# Side-chain replacements in an antibody Fv against fluoroacetyl-CoA thioesterase

The target was a bacterial fluoroacetyl-CoA thioesterase.

Target sequence: MEFNVREGMTAAMEIYVTENDTAIKLGSGNLRVLATPAMIALMENTSKSSVDLHLPFGYTTVGIDLNIKHIKASTVGMKIRCEAHLIKVEDKKLFFKVQAWDETGKIGEGNHTRYIVNSEEFMKKIQL

Starting Fv, numbered sequentially along each chain: VH: QVQLQESGPGLVKPSQTLSLTCSFSGFSLSTSDQTFGWIRQPSGKGLEWLAYIFPYIYPLYNPSLKSRLTISKDTSKNQVSLKITSVTAADTAVYFCARLQKAEILYWGQGTLVTVSS VL: DIQMTQSTSSLSASVGDRVTITCRASQRINKALAWYQQKPGKAVKLLIYYADKLLSGVPSRFSGSGSGTDYTLTISSLQQEDFATYFCQQVLSDPRTFGQGTKLEIK

Co-folded model of the target and the binder:
């Protein structure tokens, strides 16, 4: 099956840091700052969204690799902007560059790989 | 059950602004990251895409209608709206709201007729 | 913009007939094509996605085929409830244009 995803596809998201996004709340640290896993979840969602409307019904992407640096801490209430850019397509593998900023500058960047799957077939393979 | 319902004025005079609202049931806009759109069908004619609103990027508008269109979302009312300014008889049509599922439109409203007449 | 052409605007048929509706794109769309059914007073229904994939719950008498620029919707044995207007839509790129529709009427 050929898919109509192409290099150069992109998306952007903006969120405000909530208490539920903090390291102390998520258990990834002890400080009331944006958790690294919460920033990464935003990066994954943005990457998924850059290709979603170019996939046929019944297909989605799953994350298979992350190589991310969290450069700077952000406090509750700060606005976070995230961008994802599809930089390479190898059959069903989609390679993204991801970047995020708060109001003071860049807070994270790196690479993310997703894989195109049929949702029903994927779920059947993982059931006992 | 997901349902979409259009609401509109029925009759609009030329040069006025046409306002349409799509109300949703079976899901919430405040917890949904779905794409919504408006499509119209003049009597006896084909379907014409008007606008899409995405959860996190700028709306996309049909360029043939220039800057006459505004699509917006009101999460507190669970509604998506469309405005068309400076209407003419060419804007007479049945107007549908829609929710996309990936590339395709899975859910359509039943449509609302708007007539532009003096 | 990608133009979608349904060359037949109206088609007459009888219950039990095999019916084929065609749709042509102005450029190759790599099977990024959907088929919809429209009946008066009812919500439009998605039938076929990716040119030949049947949506769950759509009767198996409906099928889609085609590639490149030429696509077809086939109803293998027409039923009373199948009299409707059928639209194709390309979903490759924005604007995601529709064909003008083919009305299937009882003979």

Every structure and binding outcome described here was predicted by computation rather than measured.

## The heavy CDR-H2 loop and its light-chain counterparts

The first mutant changed heavy tyrosine 58 to phenylalanine, at a CDR-H2 position that had no steady contact with the target. In predicted binding, the mutant had the advantage over the starting design. Heavy Phe58 lay against target Ala12 and Glu14 and formed a backbone-to-backbone hydrogen bond with Ala12, while heavy Ile57 gained contact with target Ala11 and Ala12. Losing the hydroxyl probably let the ring, and the loop with it, settle against this strand. The mutant became the parent, the design on which subsequent replacements were made and judged.

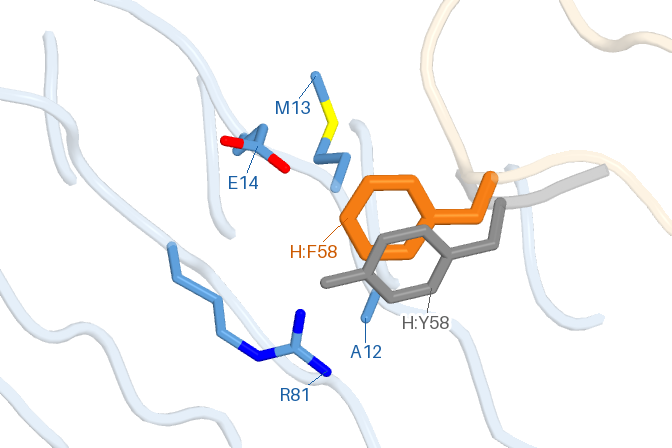
Heavy tyrosine 58 (gray) to phenylalanine (orange) is shown with target Ala12, Met13, Glu14 and Arg81 (blue), the old binder laid onto the new pose. The close-ups each come from a single predicted structure, whose polar contacts are dashed; some don't hold up in repeat predictions, and the text doesn't count them.

Light asparagine 30 to glutamine lengthened a CDR-L1 residue that touched target Glu2 and hydrogen-bonded to target Asn4 through both side chain and backbone. The mutant's predicted hold was much weaker. The binder shifted, and light Gln30 made only a backbone hydrogen bond to target Tyr59. One extra methylene may have carried the amide out of register with its partner.

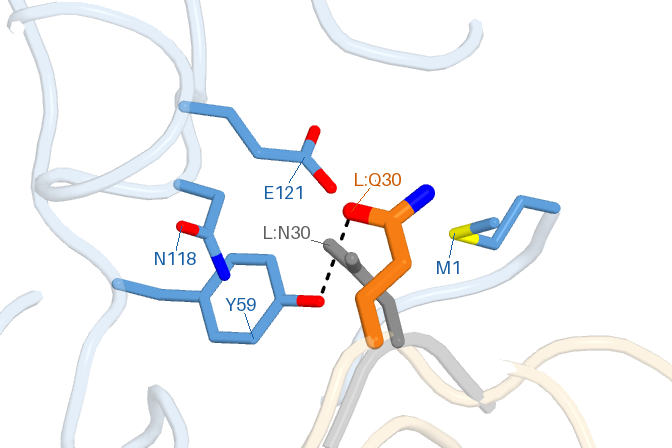
Light asparagine 30 to glutamine is shown near target Met1, Tyr59 and Asn118, with the old binder laid onto the new pose.

The next mutant combined heavy isoleucine 57 to valine, heavy glutamine 101 to valine and light tyrosine 50 to arginine. On the target, the isoleucine had touched Ala11, Ala12, Thr46 and Ser49, the glutamine had touched Phe57, and the tyrosine had met Met1 and Pro56 while hydrogen-bonding to the Glu2 backbone. Together the replacements greatly loosened the modelled grip, and no reliable pose emerged. Three contact sites had changed at once, so none could be singled out.

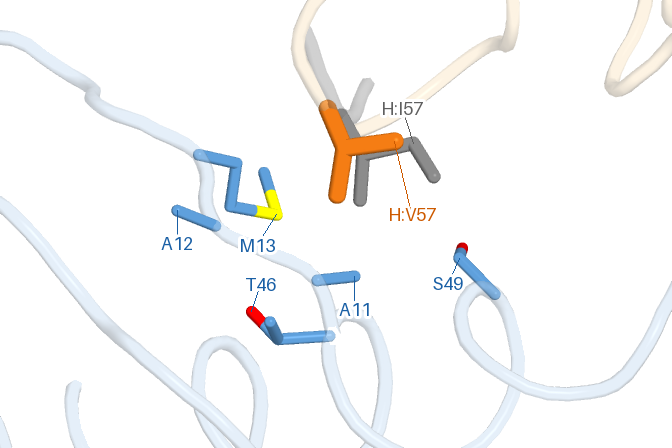
Heavy isoleucine 57 to valine is shown among target Ala11, Ala12, Thr46 and Ser49, with the mutant laid onto the parent's pose.

Heavy isoleucine 57 to leucine altered only the residue lying between the target's Ala11 strand and Thr46 helix. The computed comparison favored the parent. Heavy Leu57 reached target Ala11, Met13 and Ser49 but no longer Ala12 or Thr46. Since the two side chains are isomers, the position of the branch probably mattered.

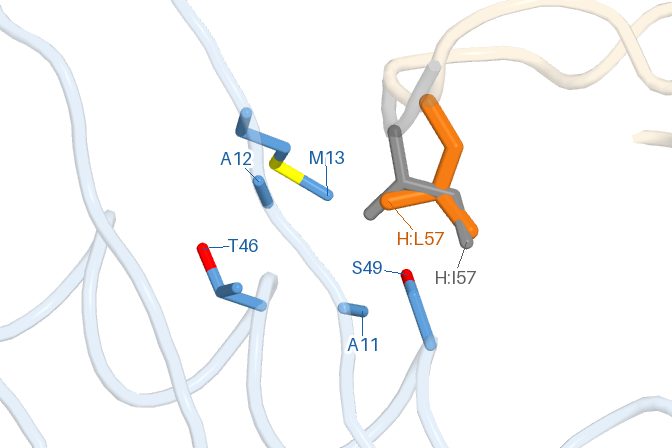
Heavy isoleucine 57 to leucine is shown with target Ala11, Ala12, Met13, Thr46 and Ser49.

Another mutant joined heavy phenylalanine 58 to serine, light leucine 55 to valine and light valine 91 to tryptophan. The old residues had, respectively, lain along target Ala12 and Glu14, rested on target Phe57 and grazed target Leu53. This mutant's predicted hold was weaker. Light Trp91 reached target His54, Leu55 and Pro56, and heavy Asp33 gained a salt bridge to target Lys48, but heavy Ser58 and light Val55 made no lasting contact. The losses apparently outweighed the gains, though their separate effects remained unknown.

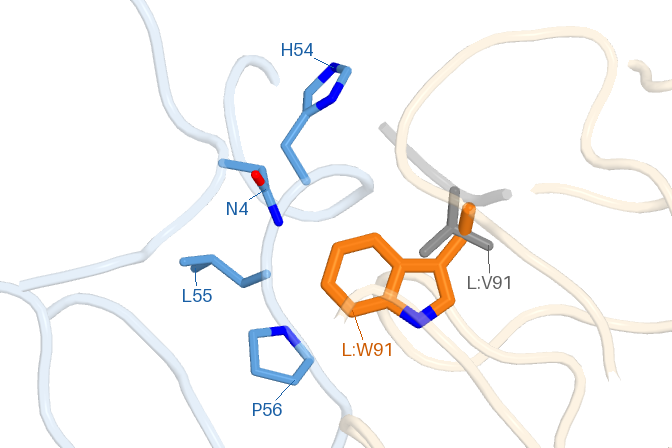
Light valine 91 to tryptophan is shown with target Asn4, His54, Leu55 and Pro56.

## The target loop from Leu53 to Phe57

Heavy glutamate 104 to lysine reversed the charge of a CDR-H3 residue that hydrogen-bonded to the backbone of target Phe57. The predicted grip loosened sharply, and the binder could not be placed with confidence. A carboxylate can accept a hydrogen bond from a backbone NH, whereas lysine's charged amine cannot, which may explain the loss.

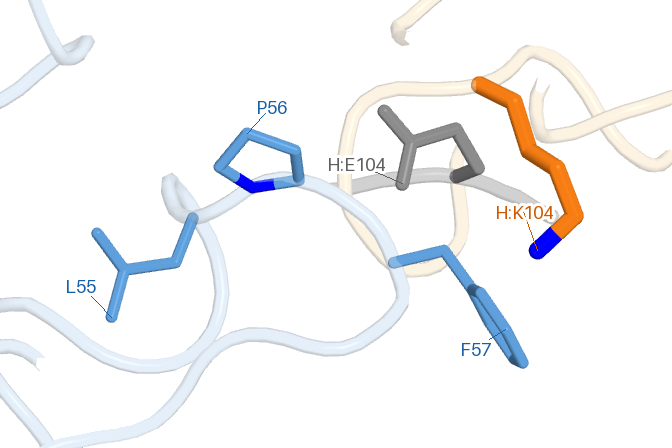
Heavy glutamate 104 to lysine is shown beside target Leu55, Pro56 and Phe57.

Light arginine 96 to proline replaced a CDR-L3 side chain that leaned on target Leu53 and hydrogen-bonded to its backbone. The predicted advantage went to the parent. The binder took a different pose, with light Pro96 making no steady contact. Proline lacks arginine's reach and donor groups and also constrains the backbone, and either effect could have contributed.

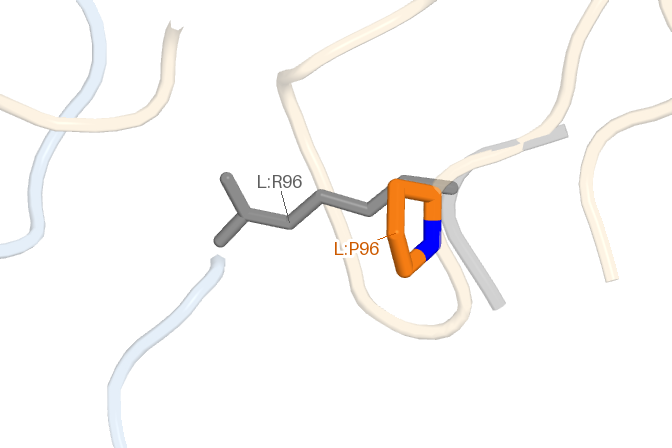
Light arginine 96 to proline is shown with the old binder laid onto the new pose and no target residue near enough to draw.

Light tyrosine 49 to methionine changed a framework residue that rested against target Phe57. In this mutant the computed hold was far weaker, and no dependable pose was found. A flexible chain was probably a poor substitute for a flat ring beside the target's phenylalanine.

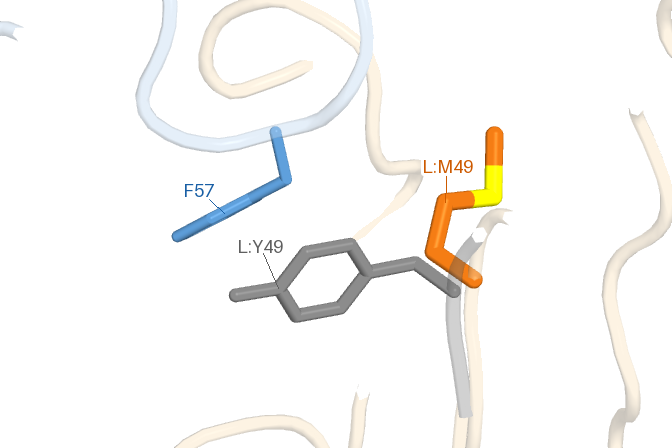
Light tyrosine 49 to methionine is shown beside target Phe57, with the mutant laid onto the parent's pose.

## The target's N-terminal segment and the Met13 strand

Light asparagine 30 to tyrosine put a ring in place of the amide that met target Glu2 and Asn4. The modelled grip was greatly loosened. In a different pose, light Tyr30 touched target Met1 and made a backbone hydrogen bond to target Tyr59. As with glutamine, a longer side chain seemed unable to preserve this parent's arrangement around target Asn4.

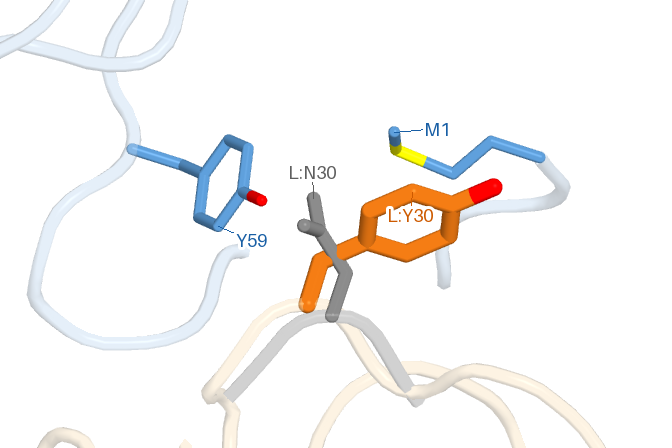
Light asparagine 30 to tyrosine is shown with target Met1 and Tyr59, the old binder laid onto the new pose.

Light leucine 92 to tyrosine changed a CDR-L3 residue that touched target Asn4. Predicted binding favored the mutant, which became the parent. Light Tyr92 kept that contact, lay against target Arg6 and hydrogen-bonded to it through its own backbone. A ring with a polar edge probably suited these polar neighbors better than leucine had.

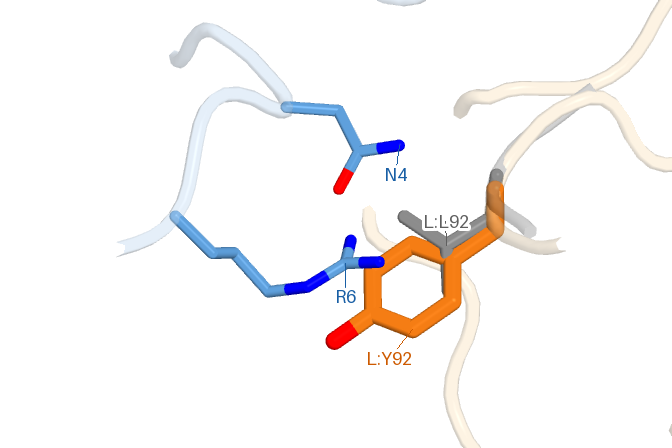
Light leucine 92 to tyrosine is shown with target Asn4 and Arg6.

Heavy tyrosine 56 to arginine replaced a CDR-H2 ring touching target Met13 and Asn45. The predicted hold was stronger, and this mutant became the parent. Heavy Arg56 kept only the Met13 contact, while heavy Lys102 came near the similarly charged target Lys48. These contacts did not explain the improvement.

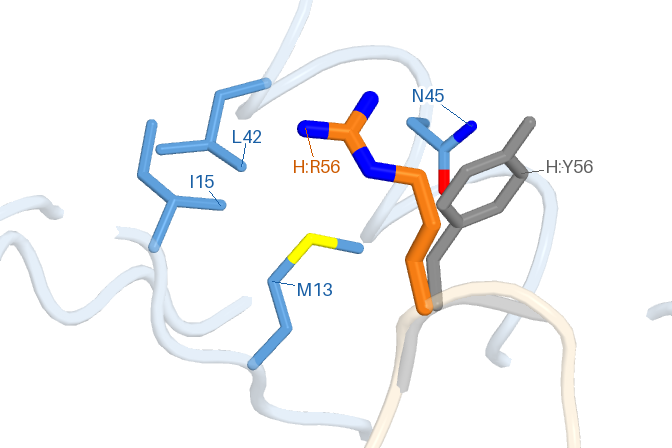
Heavy tyrosine 56 to arginine is shown with target Met13, Ile15, Leu42 and Asn45.

Light asparagine 30 to leucine was made in a parent whose asparagine touched only target Glu2. The modelled grip stayed about as it was, and the parent was retained. Light Leu30 merely brushed Glu2. Leucine is close to asparagine in shape, and here there were no hydrogen bonds to target Asn4 to lose, so either fact might explain the contrast with glutamine and tyrosine.

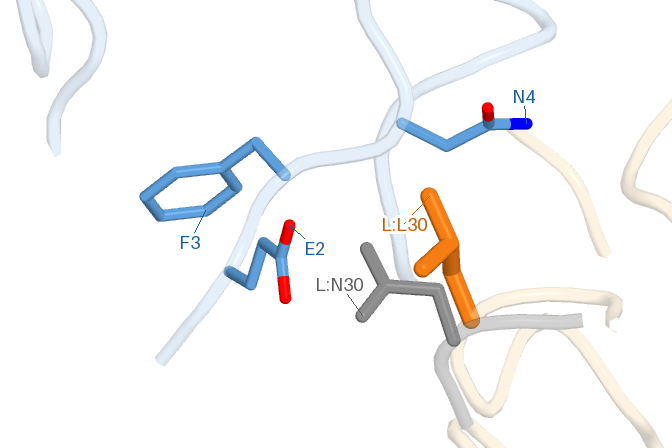
Light asparagine 30 to leucine is shown with target Glu2, Phe3 and Asn4.

## The surfaces around target Phe57 and Ala11

Light leucine 55 to aspartate put a charge at a CDR-L2 position resting on target Phe57. The parent had a large predicted advantage. Light Asp55 made no steady contact, and heavy Lys102 lost its hydrogen bond and packing with target Thr60. Burying a carboxylate against a nonpolar ring was probably unfavorable, and the earlier valine had also failed to keep this contact, suggesting that reach mattered too.

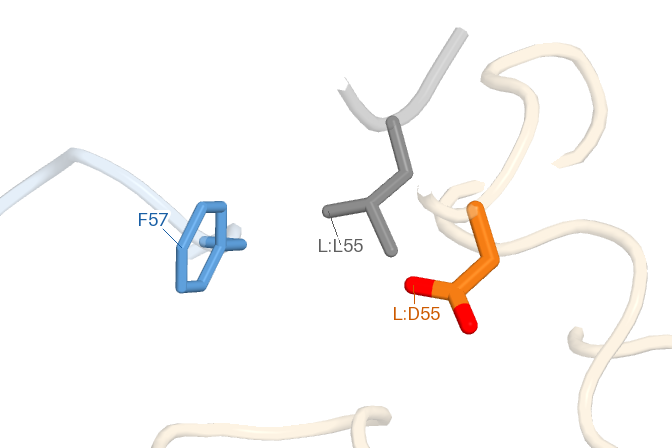
Light leucine 55 to aspartate is shown beside target Phe57.

Heavy isoleucine 57 to leucine was then made in the current parent, where the isoleucine touched target Ala11, Ala12, Met13, Thr46 and Ser49. The mutant's computed hold was weaker. Leucine again gave up Ala12 and Thr46, supporting the inference that this site preferred a branch close to the backbone.

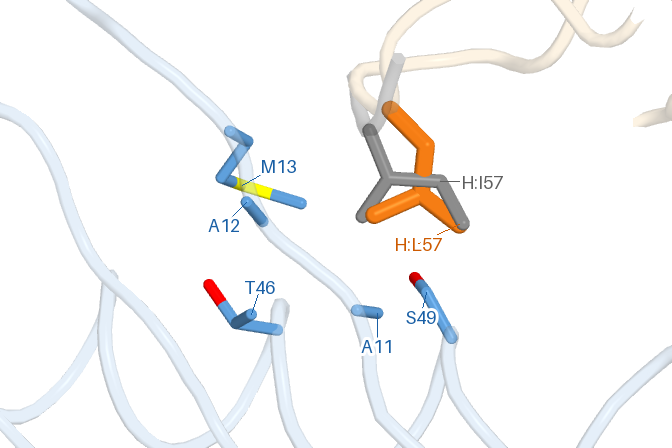
Heavy isoleucine 57 to leucine is shown among target Ala11, Ala12, Met13, Thr46 and Ser49.

Light tyrosine 49 to lysine exchanged the ring beside target Phe57 for a charged chain. This loosened the predicted grip greatly. Light Lys49 still touched Phe57, but in a different overall pose. Taken with methionine, the result suggested that a flexible chain, charged or neutral, could not stand in for the ring.

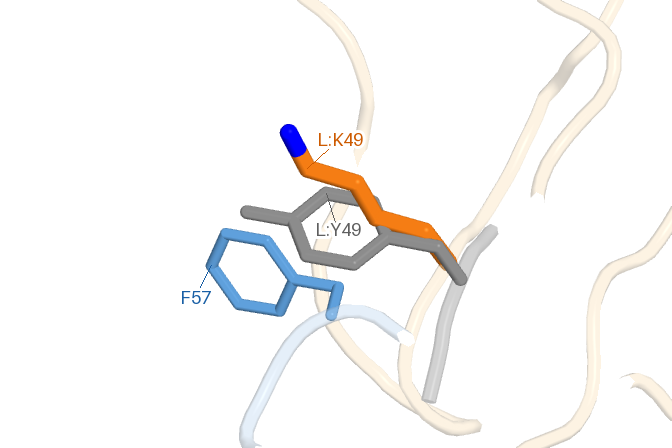
Light tyrosine 49 to lysine is shown beside target Phe57, with the old binder laid onto the new pose.

## Around target Leu53 and Arg6

One mutant combined heavy threonine 35 to isoleucine in CDR-H1 with light serine 93 to aspartate and light aspartate 94 to leucine in CDR-L3. The threonine had grazed target Leu53, the serine had grazed target Arg6, and the aspartate had no steady partner. The predicted advantage went to the mutant, which became the parent. Heavy Ile35 pressed against Leu53 and light Asp93 formed a salt bridge with Arg6, while light Leu94 remained without steady contact. Nonpolar packing and charge pairing were both plausible contributors, but neither was tested alone.

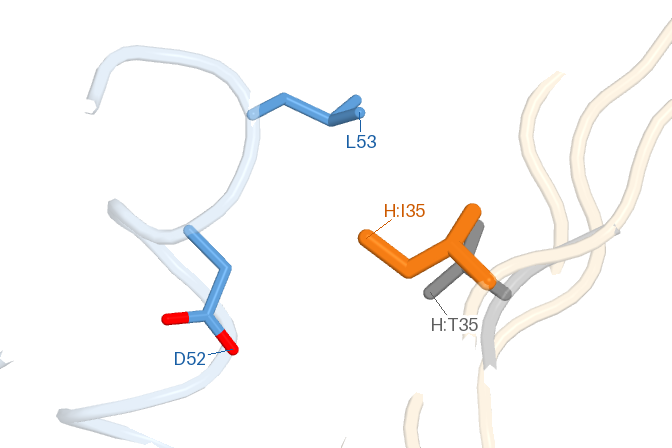
Heavy threonine 35 to isoleucine is shown with target Asp52 and Leu53.

Light tyrosine 92 to aspartate replaced the ring lying against target Asn4 and Arg6. The predicted hold was essentially unchanged, and the parent was kept. Light Asp92 retained the backbone hydrogen bond to Arg6 and added a salt bridge to it and a hydrogen bond to Asn4. Meanwhile light Asn30 lost the hydrogen bonds it made to target Asn4 in this parent. The new polar contacts seemed to balance what was given up.

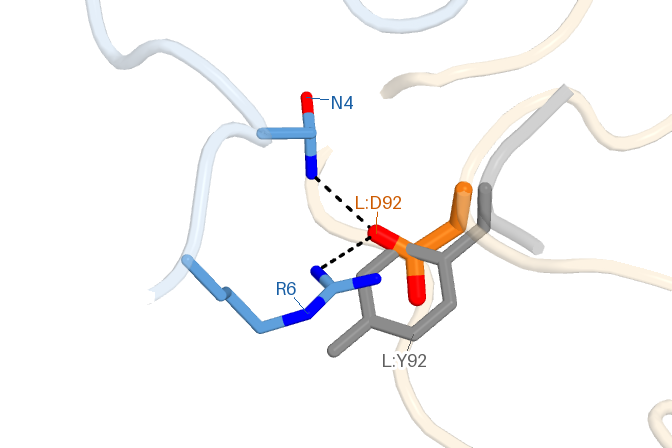
Light tyrosine 92 to aspartate is shown with target Asn4 and Arg6.

## The whole interface

The best design of the series carried heavy Ile35, Arg56 and Phe58 with light Tyr92, Asp93 and Leu94. It was predicted to bind far better than the starting design, and its interface was modelled with confidence.

Its sequence: VH: QVQLQESGPGLVKPSQTLSLTCSFSGFSLSTSDQIFGWIRQPSGKGLEWLAYIFPRIFPLYNPSLKSRLTISKDTSKNQVSLKITSVTAADTAVYFCARLQKAEILYWGQGTLVTVSS VL: DIQMTQSTSSLSASVGDRVTITCRASQRINKALAWYQQKPGKAVKLLIYYADKLLSGVPSRFSGSGSGTDYTLTISSLQQEDFATYFCQQVYDLPRTFGQGTKLEIK

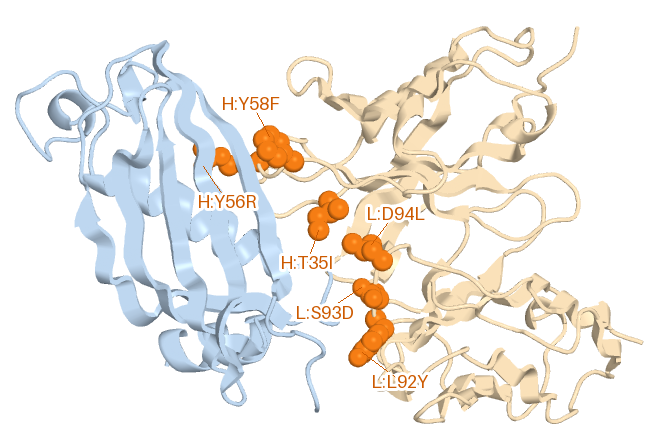
The final complex is shown with the target in pale blue, the binder in pale orange and the side chains that differ from the start as orange spheres.

The predictions favored a binder that surrounded target Phe57, with an aromatic ring at light 49 and a leucine at light 55, joined by heavy Gln101 and Leu106. The backbone of that target loop took hydrogen bonds from heavy Ala103, heavy Glu104 and light Arg96. Target Leu53 was covered by heavy Ile35, Tyr52 and Phe54, and target Asp52 paired with heavy Lys102.

Along the target's Ala11 to Glu14 strand, the predictions preferred isoleucine at heavy 57, phenylalanine at heavy 58 and, for unclear reasons, arginine at heavy 56. Near target Asn4 and Arg6, they favored a compact residue at light 30 and tyrosine or aspartate at light 92, possibly helped by an acid at light 93. They argued against flexible or charged substitutes beside target Phe57, lysine at heavy 104, proline at light 96, leucine at heavy 57 and longer side chains at light 30.